Fitting a nanobody to a helical face of a Spiribacter glutaredoxin

This site on the glutaredoxin family protein from Spiribacter sp. 2438 posed a mixed chemical problem. Acidic side chains and a glutamine, which need water or hydrogen-bond partners, lay beside nonpolar leucine, isoleucine and proline. All structures and binding changes described here were computed, not measured.

Target sequence: MKVMHFYTTEGCRLCDEALQWVIPIMERLSVKLEVIEIMDEASLEKAYGERIPVLAWSHGAESLDWPFDRAAVYRFGMHS

Starting nanobody: EVQLVESGGGLVQAGGSLRLSCVASGITLRNRVMAWYRQPPGNERDWVATIGSRSTDYADSVKGRFTVSRDNAKNTLYLQMNSLEPEDTATYYCWDPRYNIWGQGTLVTVSS

This is the structural model for those sequences.
Amino acid sequence: MKVMHFYTTEGCRLCDEALQWVIPIMERLSVKLEVIEIMDEASLEKAYGERIPVLAWSHGAESLDWPFDRAAVYRFGMHS
Amino acid sequence: EVQLVESGGGLVQAGGSLRLSCVASGITLRNRVMAWYRQPPGNERDWVATIGSRSTDYADSVKGRFTVSRDNAKNTLYLQMNSLEPEDTATYYCWDPRYNIWGQGTLVTVSS
Repeated sequence: MKVMHFYTTEGCRLCDEALQWVIPIMERLSVKLEVIEIMDEASLEKAYGERIPVLAWSHGAESLDWPFDRAAVYRFGMHS
Repeated sequence: EVQLVESGGGLVQAGGSLRLSCVASGITLRNRVMAWYRQPPGNERDWVATIGSRSTDYADSVKGRFTVSRDNAKNTLYLQMNSLEPEDTATYYCWDPRYNIWGQGTLVTVSS
């Protein structure tokens, strides 16, 4: 099953605002969404710490970096 | 341990109102992204609403009739449901996307 990762950290207001409307888009696309705290791993903090919020497929190398809008999220979720 | 406990469900006549509660423990609801879902009998779980720090998004089917709010002092999320229709019959769940935690659900039955 393909899973979309939403990379974020505690206290990121921008991330929380984006997550709020990303959830219903992923639901409409029938994509499982997992929220990942980047501060839990040094490798994630290094990779994403200056880029969050980031959407990324769990199995691929492609990511969608901020800024993104609803249309970009739809396109990204459809192009697994 | 994070727990979400929904309550307030019951039998209500069409056109009526009901307020559901979701009491959280192990997390603080202030500014947290939380969601309400519902599962109609024999159907898949449907998104109802998502609340963030400054605004709330609603499914088209409930817009204007349902309102999500939270009481930070009681660490409780609410779903106010007005102008209820038989199609709103479902088990209602609150969801914490950060930990992927669901409550046990509370059943709402709307009779005609």

Numbering is sequential along each chain, with no antibody scheme. Initially, the binder's framework residues Tyr37 and Trp47 met target Glu27, its CDR3 loop covered target Ile23, and CDR2 faced target Glu17 and Gln20. Every mutation was made in the binder, on the best design so far, called the parent.

1. Isoleucine in place of Thr56, which grazed target Gln20, came with glycine in place of Pro97, a CDR3 residue resting on target Ile23. Relative to the parent, this made a far poorer predicted binder. No reliable pose emerged, perhaps because glycine removed both nonpolar contact and loop stiffness.

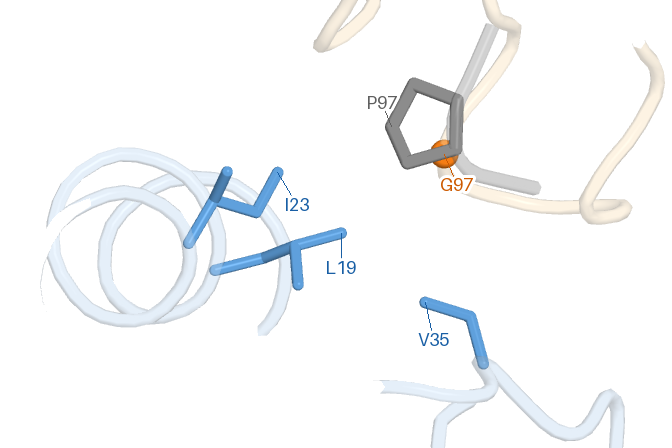
Glycine (orange, new) in place of Pro97 (gray, old), with target Leu19, Ile23 and Val35 in blue. In every panel, a dashed line is a polar contact in that particular model; a bond that most other predictions lack is treated as absent in the text.

2. Leucine in place of Asn31, a CDR1 residue without steady target contact, accompanied tyrosine in place of Asp57, a CDR2 residue brushing target Gln20 and Trp21. The predicted interface was worse than the parent's. Tyr57 lay against target Gln20, Trp21 and Pro24 and hydrogen-bonded to target Arg70. Binder Ser53 gained a bond to target Glu17, while Ser55 lost both of its bonds to target Gln20. These contacts did not clearly explain the decline.

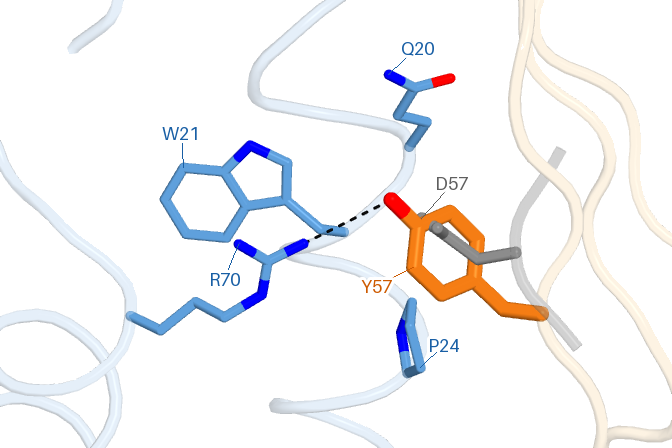
Tyrosine in place of Asp57, with target Gln20, Trp21, Pro24 and Arg70.

3. Aspartate in place of Gly52 was paired with tyrosine in place of Asp57, both original residues having skimmed target Gln20. The computed consequence for complex formation was a large loss. The model found no convincing placement, and a new carboxylate near target Asp16 and Glu17 may have been repelled.

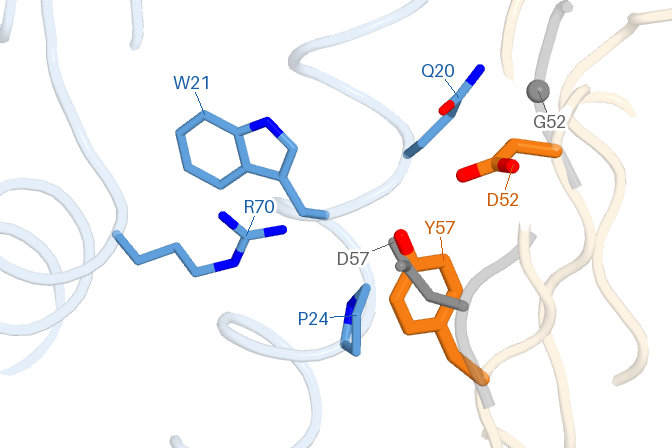
Tyrosine in place of Asp57 and aspartate in place of Gly52, with target Gln20 and Trp21.

4. In CDR2, arginine in place of Thr50, which pressed against target Gln20, came with leucine in place of Ile51, which hardly reached it. The verdict was sharply reduced predicted binding. There was no dependable pose, possibly because arginine was too long for threonine's space.

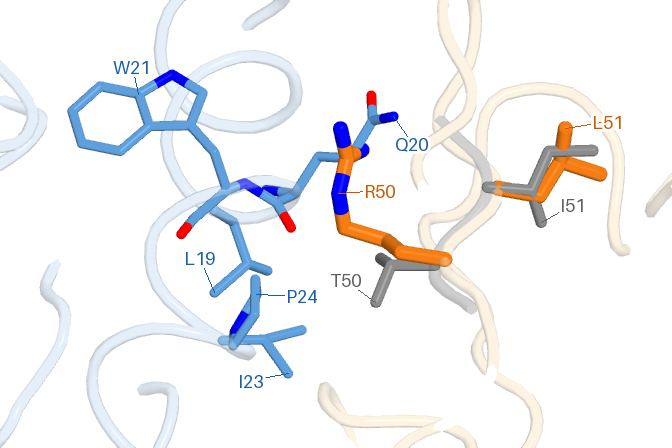
Arginine in place of Thr50 and leucine in place of Ile51, overlaid on the parent's pose near target Gln20 and Ile23.

5. This variant had glutamine in place of Asp57, on the fringe of target Gln20 and Trp21, and tyrosine in place of Pro97, a partner of target Ile23. It was predicted to bind far more poorly than the parent. Its placement was uncertain, and the aromatic ring may not have fitted where compact proline had.

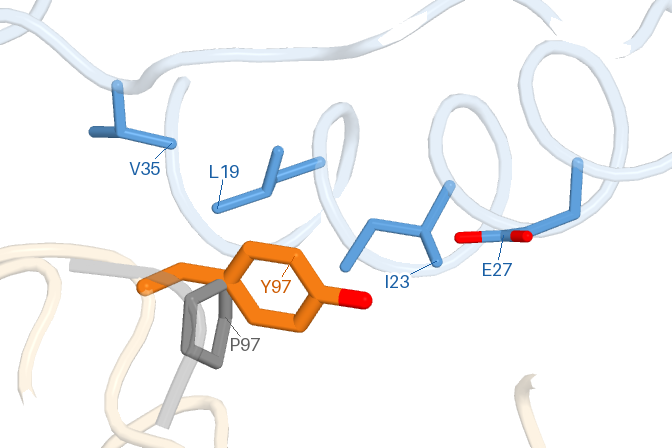
Tyrosine in place of Pro97, with target Leu19, Ile23, Glu27 and Val35.

6. Threonine in place of the lightly engaged Asp57 joined aspartate in place of Arg98, a CDR3 residue salt-bridged to target Glu10 and Glu37. The modelled interface was far worse than the parent's. No trustworthy pose remained, plausibly because an acid facing two glutamates turned attraction into repulsion.

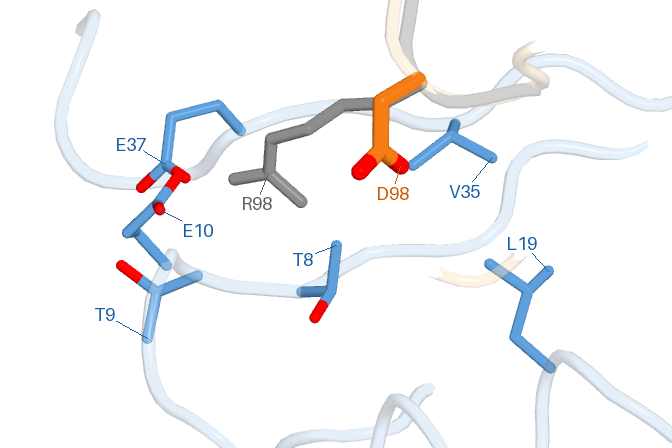
Aspartate in place of Arg98, overlaid on the parent's pose near target Glu10 and Glu37.

7. Serine in place of Arg30, which had no lasting target contact from CDR1, came with tyrosine in place of Arg98, the partner of target Glu10 and Glu37. The predicted effect on complex formation was a gain, and both mutations passed into the new parent. Tyr98 traded the salt bridges for a hydrogen bond to target Asp16 and packing against target Leu19. A ring tipped with a hydroxyl plausibly suited that mixed patch, although Ser30, still without steady contact, could have helped indirectly.

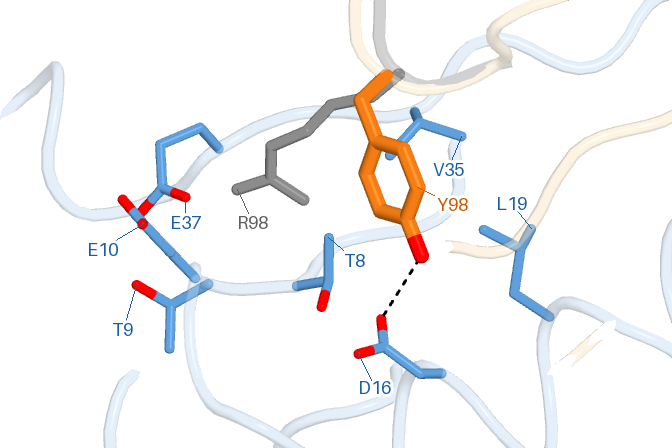
Tyrosine in place of Arg98, with target Glu10, Asp16, Leu19 and Glu37.

8. Arginine in place of Thr50 and leucine in place of Gly52 changed a firm and a faint contact with target Gln20, respectively. The verdict was greatly reduced predicted binding. No clear pose was found, suggesting that the larger side chains crowded CDR2 off the helix.

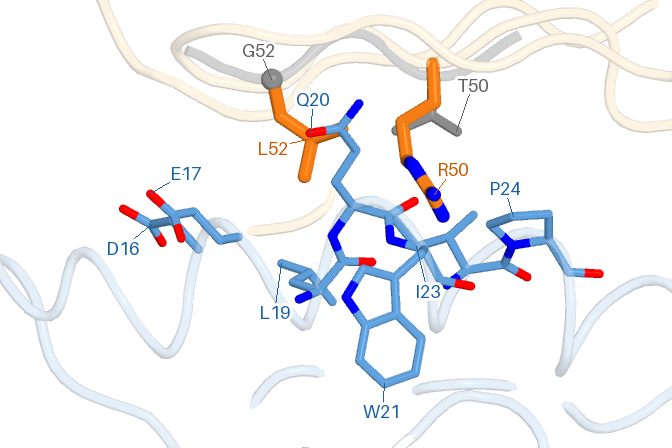
Arginine in place of Thr50 and leucine in place of Gly52, overlaid on the parent's pose near target Glu17 and Gln20.

9. Glutamine in place of Gly52, which grazed target Gln20, accompanied glycine in place of Ser55, which hydrogen-bonded to it twice. Compared with the parent, this made a much poorer binder in the model. The pose was unresolved, perhaps owing to bulk at position 52 or a looser loop.

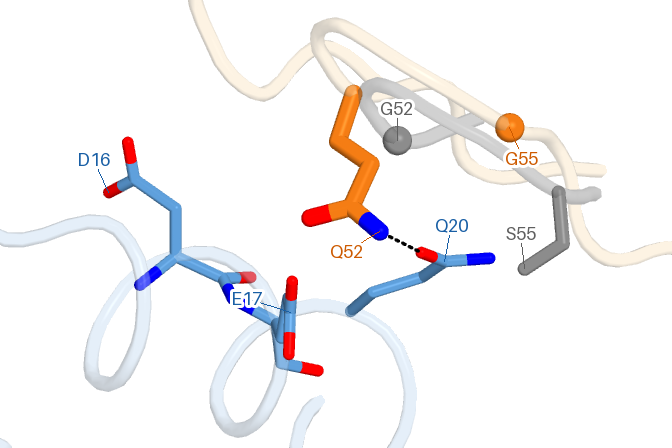
Glutamine in place of Gly52 and glycine in place of Ser55, with target Glu17 and Gln20.

10. Alanine in place of Gly52, beside target Gln20, came with arginine in place of Tyr98, which touched target Asp16 and Leu19. The predicted interface was about equal to that of the parent, which was kept. Arg98 recovered its salt bridges, and Ala52 nestled against target Glu17 and Gln20. Binder residues 53 to 55 gained hydrogen bonds to target Glu17, while Ser55 lost its backbone bond to target Gln20. A benefit from alanine may have offset the loss of tyrosine.

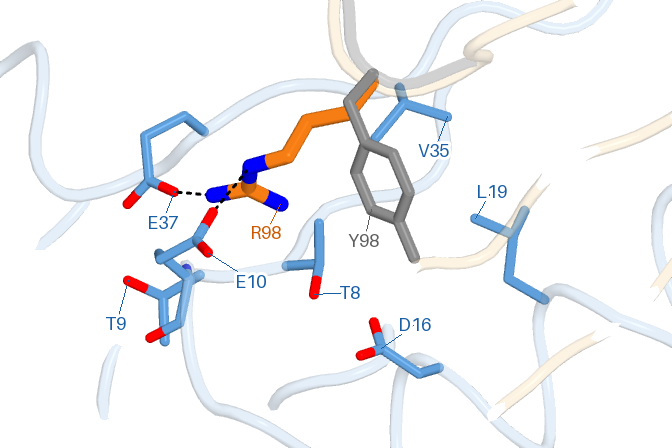
Arginine in place of Tyr98, with target Glu10, Asp16, Leu19 and Glu37.

11. Phenylalanine in place of Val33, a CDR1 residue set against target Asp16, Leu19 and Gln20, joined glycine in place of Pro97, which now covered target Leu19 and Ile23. Complex formation suffered a large predicted loss. No credible pose emerged, and the pair may have overfilled one central contact while emptying its neighbour.

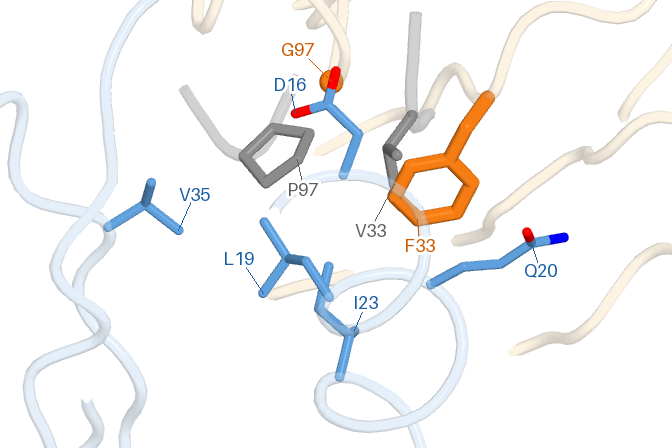
Phenylalanine in place of Val33 and glycine in place of Pro97, with target Leu19 and Ile23.

12. Asparagine in place of Gly52, at the edge of target Gln20, came with alanine in place of Pro97, which lay on target Leu19 and Ile23. The computed verdict was much weaker binding. Asn52 hydrogen-bonded to target Glu17 and Gln20, and binder Arg32 gained a salt bridge to target Glu10, but Ala97 only skimmed target Leu19 and Val35. Binder Tyr98 left target Leu19, and target Glu27 lost its bond to binder Tyr37 and sat near the like-charged binder Asp46. The new polar contacts apparently could not repay lost packing and repulsion.

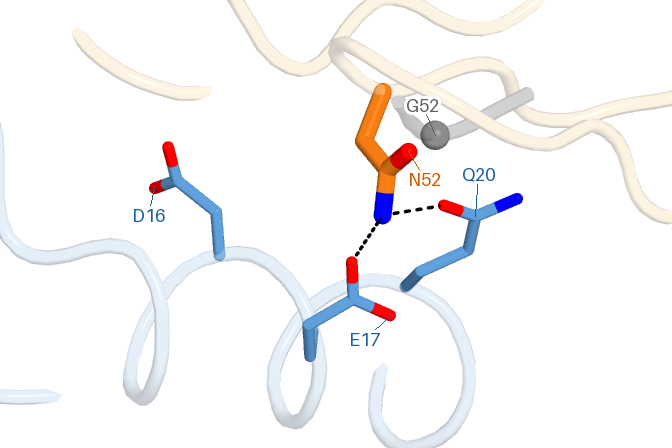
Asparagine in place of Gly52, with target Asp16, Glu17 and Gln20.

13. Leucine in place of Val33 and serine in place of Thr50 altered two residues that leaned on target Gln20. Against the parent, the variant was a far poorer predicted binder. It had no settled pose. Both mutations removed branching next to the backbone, a shape that may have mattered for a close fit.

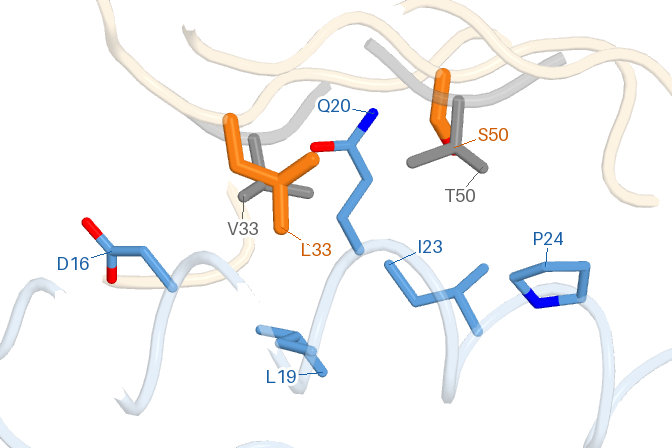
Leucine in place of Val33 and serine in place of Thr50, with target Leu19 and Gln20.

14. Isoleucine in place of Arg54, salt-bridged to target Glu17, accompanied glycine in place of Ser55, hydrogen-bonded to target Gln20. The computed interface roughly matched the parent's, so neither was retained. Ile54 rested on both target residues, and binder positions 53 to 55 each made a backbone hydrogen bond to target Gln20, although Val33 lost contact with target Asp16. The salt bridge therefore seemed replaceable.

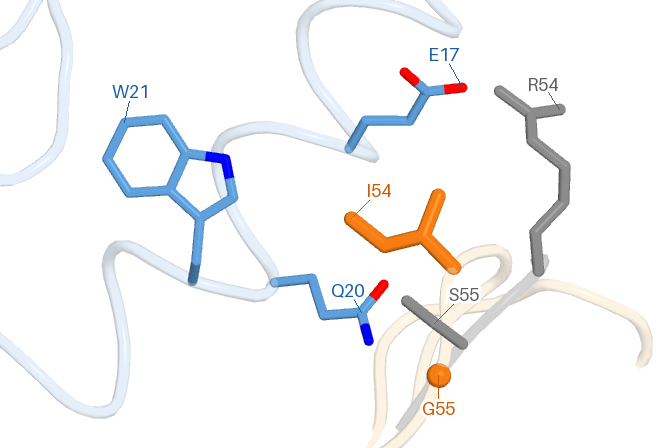
Isoleucine in place of Arg54 and glycine in place of Ser55, with target Glu17 and Gln20.

15. Proline in place of Thr50, which sat against target Gln20, came with isoleucine in place of Gly52, which scarcely met it. The expected consequence for complex formation was a large loss. The binder could not be placed reliably. Proline may have distorted the backbone, and isoleucine may have lacked room.

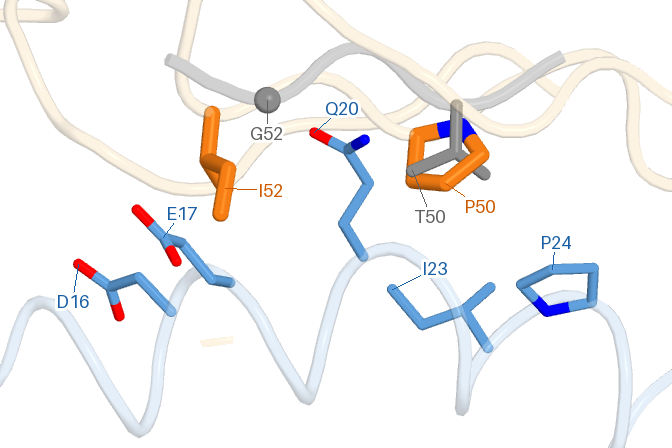
Proline in place of Thr50 and isoleucine in place of Gly52, with target Glu17 and Gln20.

16. Isoleucine in place of Val33, which touched target Asp16, Leu19 and Gln20, joined tyrosine in place of Asp57, which brushed target Gln20 and Trp21. The verdict was severely reduced predicted binding. No firm pose resulted. Even one extra carbon at position 33 might have been too much, though Tyr57 had also appeared in two poorer variants.

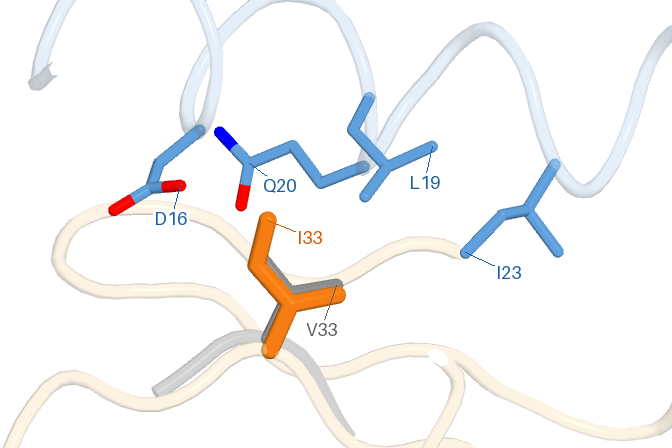
Isoleucine in place of Val33, with target Asp16, Leu19, Gln20 and Ile23.

17. Serine in place of Gly52, which grazed target Gln20, came with leucine in place of Arg54, the salt-bridge partner of target Glu17. Relative to the parent, this made a better predicted binder, and both mutations were kept. Ser52 hydrogen-bonded to target Glu17 and packed against target Gln20, while Leu54 lay along that glutamate and made a backbone hydrogen bond to it. Together these contacts apparently outweighed the loss of the salt bridge and of binder Ser55's bonds to target Gln20.

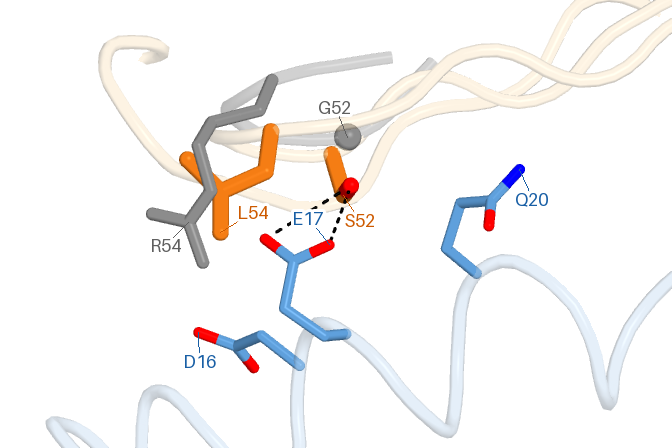
Serine in place of Gly52 and leucine in place of Arg54, with target Asp16, Glu17 and Gln20.

Variant 17 was the best overall, carrying Ser30 and Tyr98 from variant 7 along with Ser52 and Leu54. It was predicted to bind far better than the starting nanobody, with a confidently modelled interface.

Final nanobody: EVQLVESGGGLVQAGGSLRLSCVASGITLSNRVMAWYRQPPGNERDWVATISSLSTDYADSVKGRFTVSRDNAKNTLYLQMNSLEPEDTATYYCWDPYYNIWGQGTLVTVSS

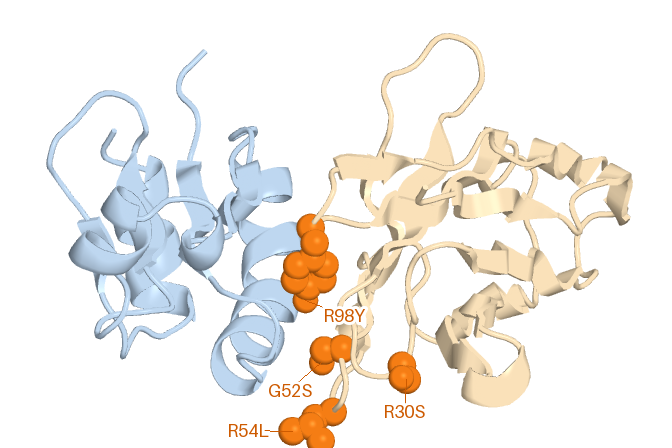
The final complex, with the target pale blue, the binder pale orange and side chains changed from the start as orange spheres.

The predictions favored keeping the binder's compact central residues: Val33 on target Asp16 and Leu19, Thr50 on target Gln20, and Pro97 on target Ile23. The binder's aromatic Tyr37, Trp47 and Trp95, never varied, covered target Glu27, Pro24 and Ile23. Around that core, the preferred design had a small hydrogen-bonding residue at position 52 and an aliphatic one at 54, both meeting target Glu17, plus tyrosine at 98 spanning target Asp16, Leu19 and Val35. Despite the site's acidity, close packing with neutral hydrogen bonds could stand in for salt bridges.

The predictions disfavored variants with anything larger than serine at binder position 52, aspartate at 98, or any tested replacement of Val33, Thr50, Asp57 or Pro97. Because the mutations came in pairs, each of these single-position preferences remained an inference.